# Binder mutations against a putative orphan protein from Pseudoalteromonas

The target, a putative orphan protein from Pseudoalteromonas, or possibly one domain of it: MQSIPKEKKLSVLFRLEPGCLGPQGIDHVESFCTFVNSHLHQFYFAELSVIPRFDKSLPEWEYSINQRNLDDAKVGIYLTLFKTDKNSFEEQFEEQLTENIELFFSRTK

The starting minibinder: NKELEELYSFKSFSIRQIFLFVKAYIRLRSREVGNKEELKKEISEVLKNEDAGEGAEYLSEDFIRFLKSLSKEQKEKVINFLKQL

Computed backbone of the complex, before any changes:
């Protein structure tokens, strides 16, 4: 497993819409994001984080390296260095989100 | 509370995030109920029929409200998504 300097890691920010947590989502979304951020399985080349999407003008996904945003083409090129692609990467991240939503509601039921 | 209702409007929700919630709910409930296919069937019935859900055995009231709040286009996409789970 290779060590990658922090300034060269891909920063991945996902904005979760509160309503995706159900009718009471606004009451849970901040607590959920805190929960998920402590349970995400990080990639060695990427730092993942989840925050609430309170401002719908902001995109669901933000990718950056060293605080500079990347467009889809650059994200794709970057991910090929690690033998993956944007769709596969996002599916893996979304699988983690699904697992954490399940776990979160199983604990608060 | 028009502003709160607009904030929670599912009509503008990302379909991918709707899929995350539906998938998570099915995984959670199927462990408790032990019948994933029946859960998917009940979800499909609620999505197809505005009057469905009152006799649902495996769906919570909150989840039924969520399903009924989806637009026609979103409902159709969720029905297709369920076929893949």
């Amino acid at each position: 497993m290779q060590s990658i300097p922090k300034e060269k890691k891909l920063s991945v920010l996902f904005r979760l819409e509160p309503g995706c947590l159900g009718p009471q989502g606004i009451d849970h979304v901040e607590s959920f994001c805190t929960f998920v951020n402590s349970h995400l399985h990080q990639f060695y080349f990427a730092e993942l984080s989840v925050i609430p999407r309170f401002d719908k003008s902001l995109p669901e996904w933000e990718y950056s390296i060293n605080q500079r945003n990347l467009d889809d083409a650059k994200v794709g090129i970057y991910l090929t260095l690690f033998k993956t692609d944007k769709n596969s990467f996002e599916e893996q991240f979304e699988e983690q989100l699904t697992e954490n939503i399940e776990l979160f509601f199983s604990r608060t039921k | 509370n028009k502003e709160l209702e607009e904030l929670y409007s599912f009509k503008s929700f990302s379909i991918r995030q709707i899929f995350l919630f539906v998938k998570a709910y099915i995984r959670l409930r199927s462990r408790e109920v032990g019948n994933k296919e029946e859960l998917k069937k009940e979800i499909s019935e609620v999505l197809k029929n505005e009057d469905a859900g009152e006799g649902a055995e495996y769906l919570s009231e909150d989840f039924i409200r969520f399903l009924k709040s989806l637009s026609k286009e979103q409902k159709e996409k969720v029905i297709n998504f369920l076929k893949q789970l």

All structures and binding outcomes here are predicted, not measured.

## Gln17→Met/Leu20→Lys

Both mutations fall in the binder's second helix. Gln17 nestles among target Phe14, Leu16, Glu17, Cys20 and Glu60, hydrogen-bonding to Glu60 and to the backbone of Arg15 and Glu17. Binder Leu20 rests against target Glu94 and Leu97.

Computed binding goes down sharply, and the starting design remains the baseline. No reliable complex emerges. Methionine cannot reproduce the amide's hydrogen bonds, and lysine brings a charge toward target Leu97, so either could be responsible.

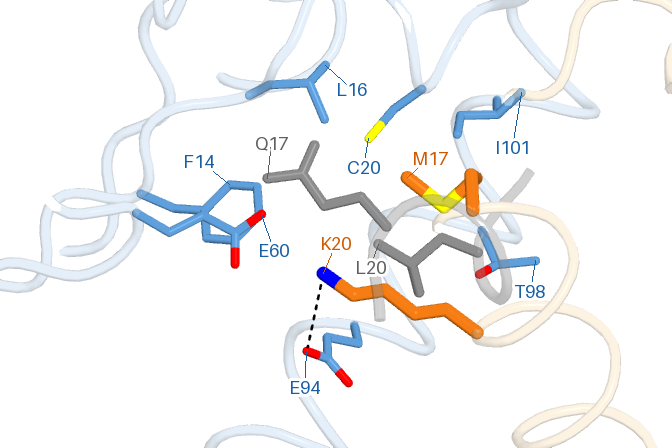
Gln17→Met/Leu20→Lys near target Phe14, Leu16, Glu60 and Glu94, with old side chains gray, new ones orange and target residues blue. Dashes in these pictures mark polar contacts in a single prediction; the description keeps to bonds found in a majority of the models.

## Tyr8→Phe/Leu28→Ser

Tyr8, in the binder's first helix, touches target Ile26. Leu28, in the second, lies against target Glu102 and Ser106.

The predicted effect is positive, and this candidate becomes the baseline. Phe8 reaches target Pro18 and Phe54 as well as Ile26, nonpolar company for a ring without a hydroxyl. Ser28 meets target Phe105, while binder Arg27 gains contact with target Glu102 and binder Phe21 leaves target Leu21. The smaller serine may let the helix settle differently, but this pair alone cannot apportion the credit.

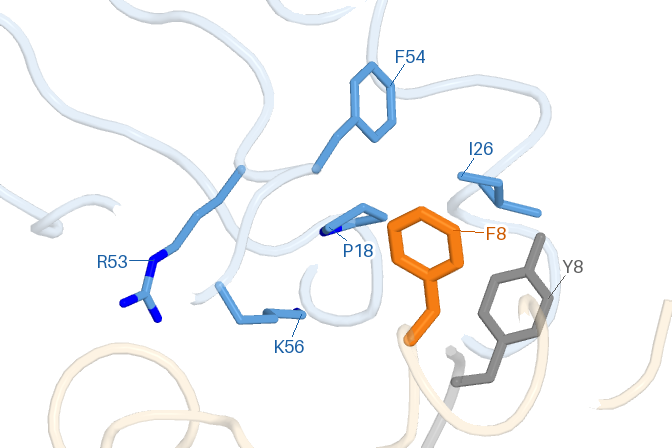
Tyr8→Phe with target Pro18, Ile26 and Phe54.

## Arg16→His/Arg29→His

In the binder's second helix, Arg16 forms salt bridges with target Glu90 and Glu94, while Arg29 has no lasting partner on the target.

Predicted binding is weaker, so the baseline stands. His16 only grazes target Glu60 and Glu94, His29 stays unengaged, and binder Phe21 loses target Gly22. Short and mostly uncharged, histidine is probably a poor substitute for arginine between the glutamates.

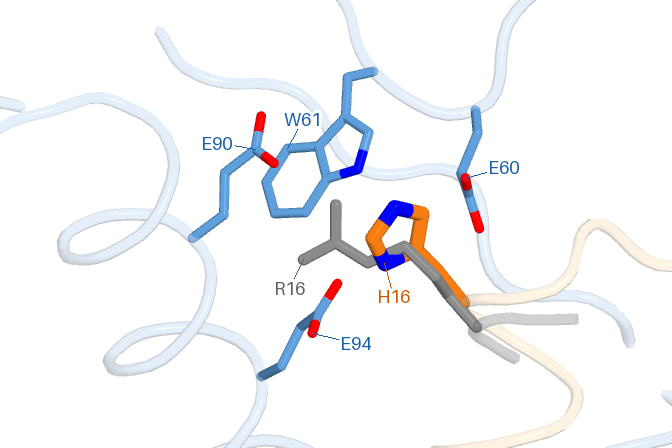
Arg16→His with target Glu60, Glu90 and Glu94.

## Ala24→Val/Glu32→Asp

Binder Ala24 sits against target Ile101 and Phe105. Farther along the same helix, Glu32 brushes target Lys109.

Predicted affinity decreases steeply, and neither mutation is kept. The model cannot place this binder with confidence. Branched valine may crowd a spot suited to a methyl group, although the shortened acid at position 32 could contribute.

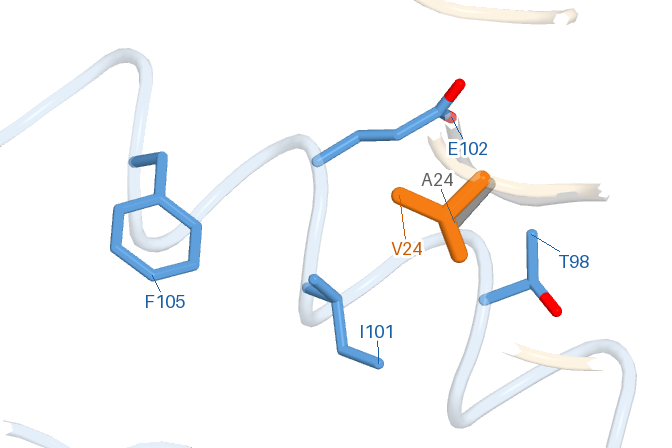
Ala24→Val with target Thr98, Ile101, Glu102 and Phe105.

## Ser9→Val/Phe10→Tyr

In the binder's first helix, Ser9 makes no steady target contact and Phe10 lies over target Gly19.

Computed binding goes up, and both mutations join the baseline. Tyr10 keeps the contact with Gly19, which Val9 now lightly touches. Glycine leaves backbone exposed for a flat ring to cover, but such similar contacts do not explain the gain.

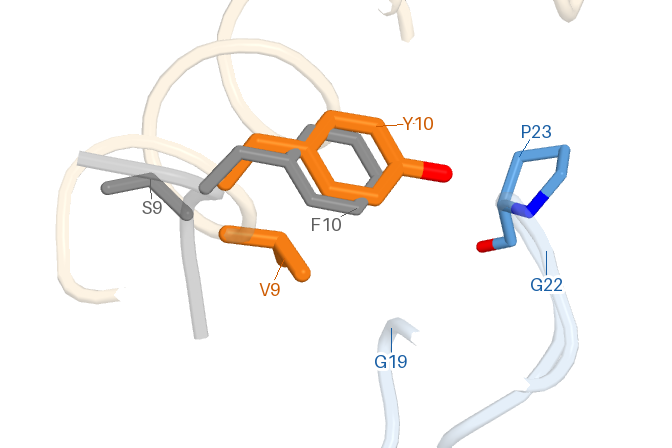
Ser9→Val/Phe10→Tyr with target Gly19, Gly22 and Pro23.

## Ser12→Lys/Gln17→Lys

Ser12, at the end of the binder's first helix, touches and hydrogen-bonds to target Lys56. Binder Gln17 holds its network with target Glu60 and the nearby backbone.

This pair is predicted to be very harmful and is dropped. No credible binding arrangement appears. Lys12 would face a like charge, and Lys17, which can donate hydrogen bonds but not accept them, probably cannot replace the amide.

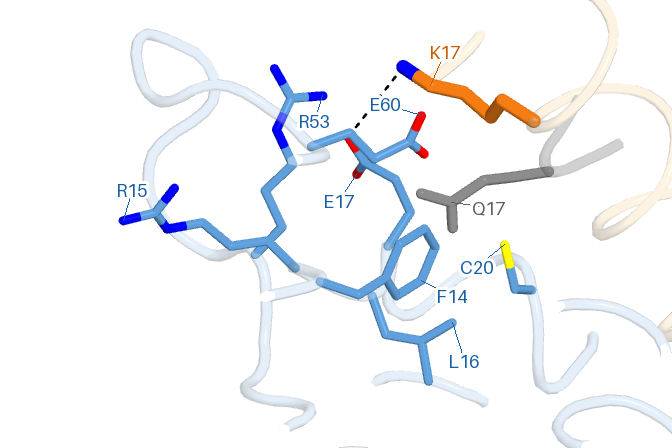
Gln17→Lys with target Phe14, Arg15, Glu17 and Glu60.

## Phe13→Leu/Arg16→His

Phe13, in the loop between the binder's first two helices, covers target Glu17, Gly19 and Cys20. Binder Arg16 pairs with target Glu90 and Glu94.

Predicted affinity is essentially unchanged, and the baseline is retained. Leu13 keeps Glu17 and Gly19, and both it and binder Ser14 form backbone hydrogen bonds with target Glu17. His16 touches target Phe14 and hydrogen-bonds to Glu94, while binder Tyr10 extends to target Gly22 and Pro23. These additions may offset the lost salt bridges.

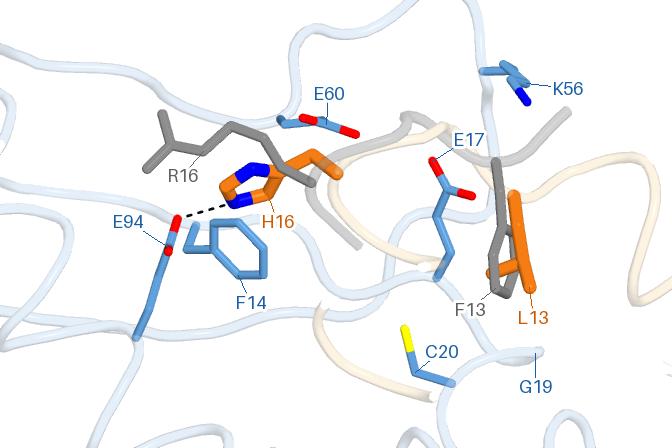
Phe13→Leu/Arg16→His with target Phe14, Glu17, Gly19 and Glu94.

## Lys2→Asn/Arg16→His

Lys2, near the binder's amino terminus, has no regular contact with the target. Binder Arg16 again starts out bridging target Glu90 and Glu94.

The predicted effect is negative, and the candidate is set aside. Asn2 also finds no partner, and His16 touches and hydrogen-bonds to Glu94 alone. Without the loop mutation, there seems to be nothing to compensate for the missing charge pairs.

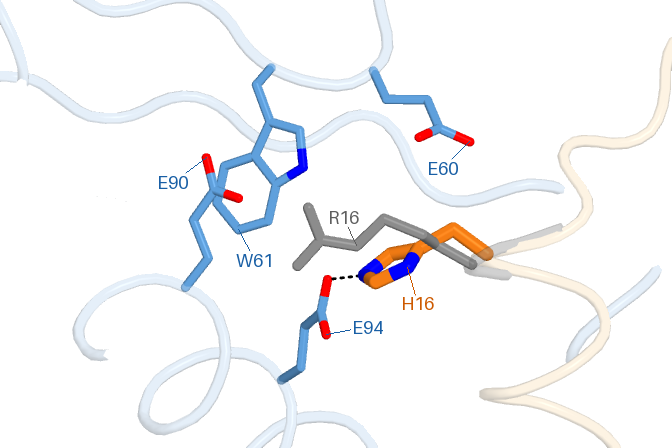
Arg16→His beside target Glu90 and Glu94.

## Val9→Met/Arg16→Trp

Binder Val9 skims target Gly19, and binder Arg16 engages the acidic pair of target Glu90 and Glu94.

Predicted binding is much weaker, leaving the baseline in place. The complex is too uncertain to assign contacts. Tryptophan probably suits the acidic site poorly, being bulky and neutral, though Met9 may share the blame.

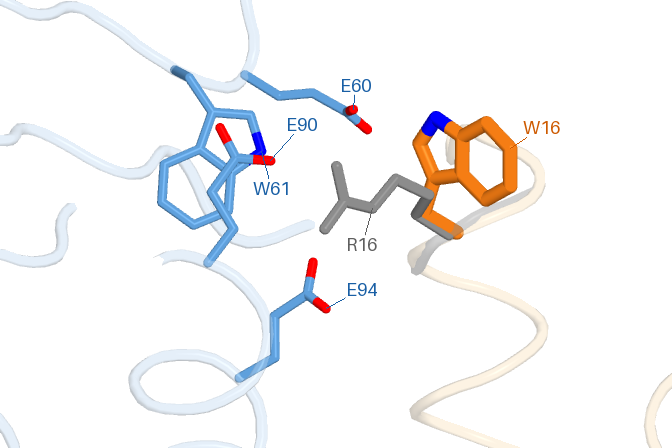
Arg16→Trp, laid onto the baseline's pose, with target Glu60, Trp61, Glu90 and Glu94.

## Ser28→Leu

This mutation restores the binder's original residue where Ser28 touches target Phe105.

Computed binding goes down by a wide margin, so serine stays. Leu28 contacts target Glu102, Phe105 and Ser106, and binder Phe21 regains target Leu21. However, binder Ala24 loses Phe105 and Arg27 loses Glu102. Leucine seems to act as a wedge, gaining contacts at its neighbors' expense. This isolated reversal suggests that Ser28 contributed to the earlier gain.

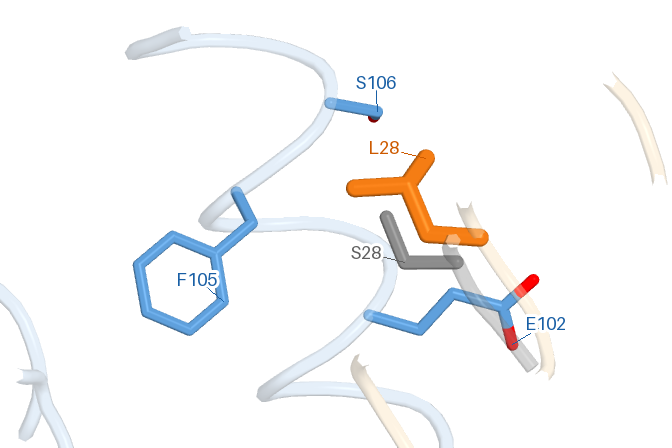
Ser28→Leu with target Glu102, Phe105 and Ser106.

## Tyr10→Gln/Phe13→Thr

Binder Tyr10 leans on target Gly19, and binder Phe13 spans target Glu17, Gly19 and Cys20.

Predicted affinity decreases, and the baseline keeps both rings. Gln10 touches Gly19 and hydrogen-bonds to its backbone, but Thr13 retains only Glu17. Other contacts shift, and binder Arg16 loses its salt bridge to target Glu90. Polar replacements may cover this stretch less well than larger hydrophobic groups.

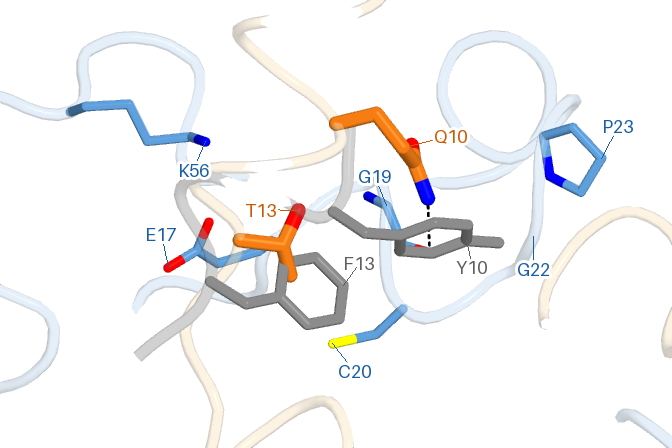
Tyr10→Gln/Phe13→Thr with target Glu17, Gly19 and Cys20.

## Phe21→Tyr

Phe21, in the binder's second helix, fits against target Cys20, Gly22 and Phe105.

The mutation is predicted to be helpful and is carried into the baseline. Tyr21 has the same partners, so the contacts do not reveal why. The ring preserves the packing, and its hydroxyl may suit a partly exposed edge.

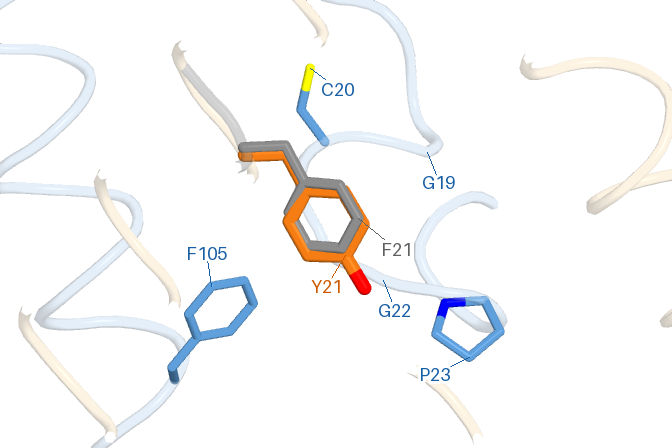
Phe21→Tyr with target Cys20, Gly22 and Phe105.

## Ser28→Lys/Glu32→Trp

Late in the binder's second helix, Ser28 adjoins target Phe105 and Glu32 lies alongside target Lys109.

The predicted effect is strongly negative, and both mutations are discarded. Lys28 makes only glancing contact with target Glu102 and Phe105, Trp32 has no stable partner, and binder Tyr21 loses Phe105. Fresh contacts with target Pro18 and Cys20 fail to compensate. A large residue at position 28 may again be the obstacle, though the acid facing Lys109 is gone too.

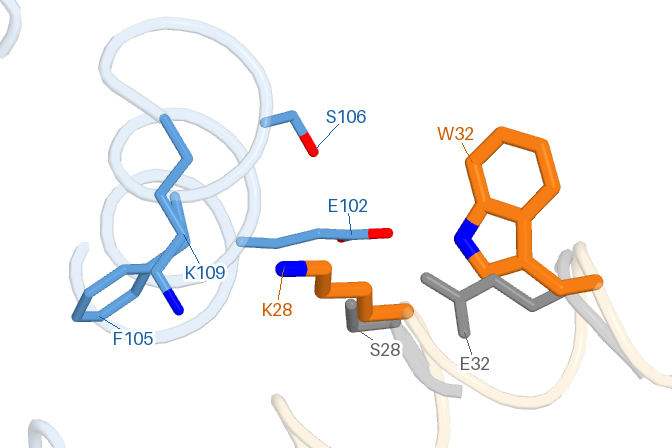
Ser28→Lys/Glu32→Trp with target Glu102, Phe105 and Lys109.

## Tyr21→Gln/Glu32→Arg

Binder Tyr21 contacts target Cys20, Gly22 and Phe105, while binder Glu32 meets target Lys109.

Computed binding goes down markedly, and the baseline holds. The prediction settles on no dependable pose. Glutamine gives up the aromatic surface and arginine would put a positive charge beside Lys109, both plausible causes.

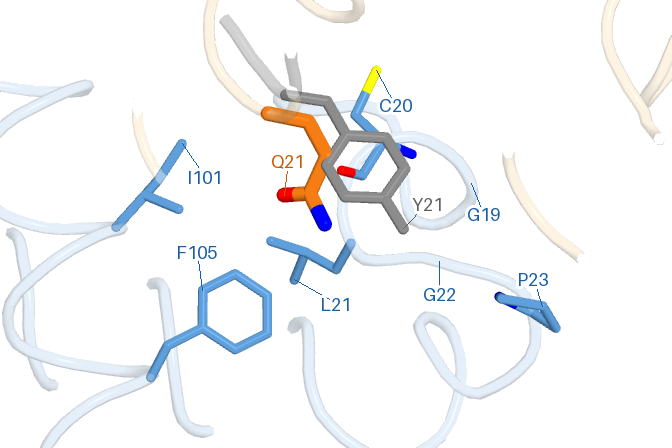
Tyr21→Gln with target Cys20, Gly22 and Phe105.

## Leu20→Tyr/Asp62→Phe

Binder Leu20 abuts target Glu94 and Leu97. Asp62, in the binder's fourth helix, touches target Pro23.

Predicted binding is far weaker, and the pair is not adopted. How this binder would dock is unresolved. Tyrosine may be too large for leucine's space, or the binder may depend on Asp62.

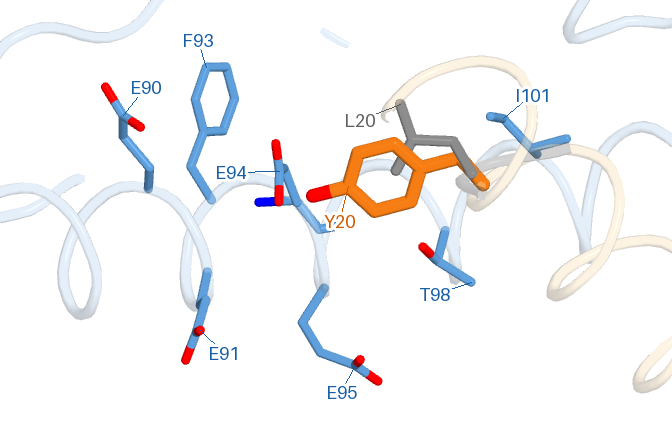
Leu20→Tyr, laid onto the baseline's pose, with target Phe93, Glu94, Thr98 and Ile101.

## Tyr25→His/Asp62→Leu

Tyr25, in the binder's second helix, just reaches target Phe105, and binder Asp62 sits against target Pro23.

Predicted affinity decreases greatly, so the baseline is unchanged. His25 loses that light contact, while Leu62 still touches Pro23. These small differences do not account for the drop, which might instead reflect effects on the binder's own fold.

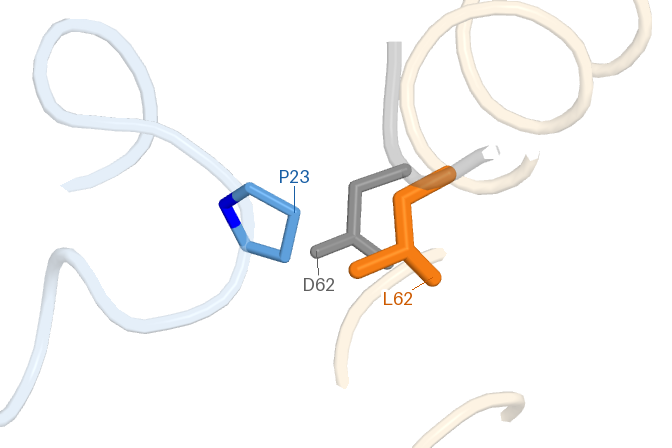
Asp62→Leu with target Pro23.

## What the predictions favor

The best design carries Tyr8→Phe/Ser9→Val/Phe10→Tyr/Phe21→Tyr/Leu28→Ser. Its modelled interface is confident, and its predicted binding is much stronger than the starting design's.

Its sequence: NKELEELFVYKSFSIRQIFLYVKAYIRSRSREVGNKEELKKEISEVLKNEDAGEGAEYLSEDFIRFLKSLSKEQKEKVINFLKQL

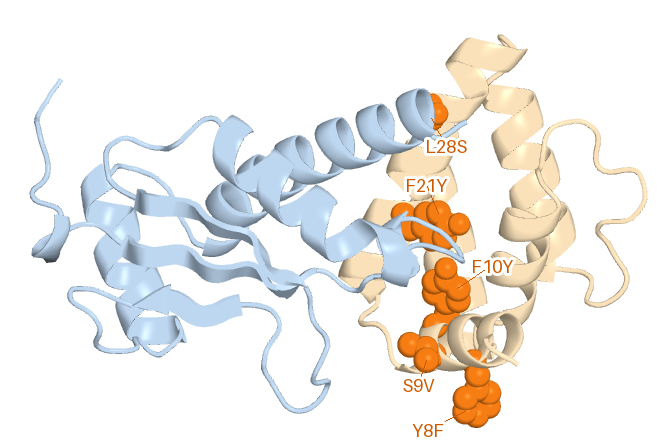
The whole final complex, with the target pale blue, the binder pale orange and side chains that differ from the start as orange spheres.

The binder's second helix carries most of the interface. The predictions favor glutamine at position 17 for hydrogen bonds to the target's backbone and Glu60, leucine at 20 against target Leu97, and tyrosine at 21 against target Cys20, Gly22 and Phe105. Small residues, alanine at 24 and serine at 28, appear to let the helix approach target Phe105 closely.

Charge pairs flank this core. Binder Arg16 meets target Glu90 and Glu94, while binder Lys23 and Arg27 meet target Glu95 and binder Arg31 meets target Glu102, although those three binder positions are never varied. Around target Gly19, the predictions favor an aromatic ring at binder position 10 and a hydrophobic side chain at 13.

The changes to avoid are bulk at binder positions 20, 24 and 28, loss of the amide at 17 or the ring at 21, and uncompensated loss of the charge at 16. Binder Glu32 and Asp62 also seem worth keeping. Most of these cautions rest on paired mutations, and the most direct evidence is the predicted preference for tyrosine over phenylalanine at 21 and for serine over leucine at 28.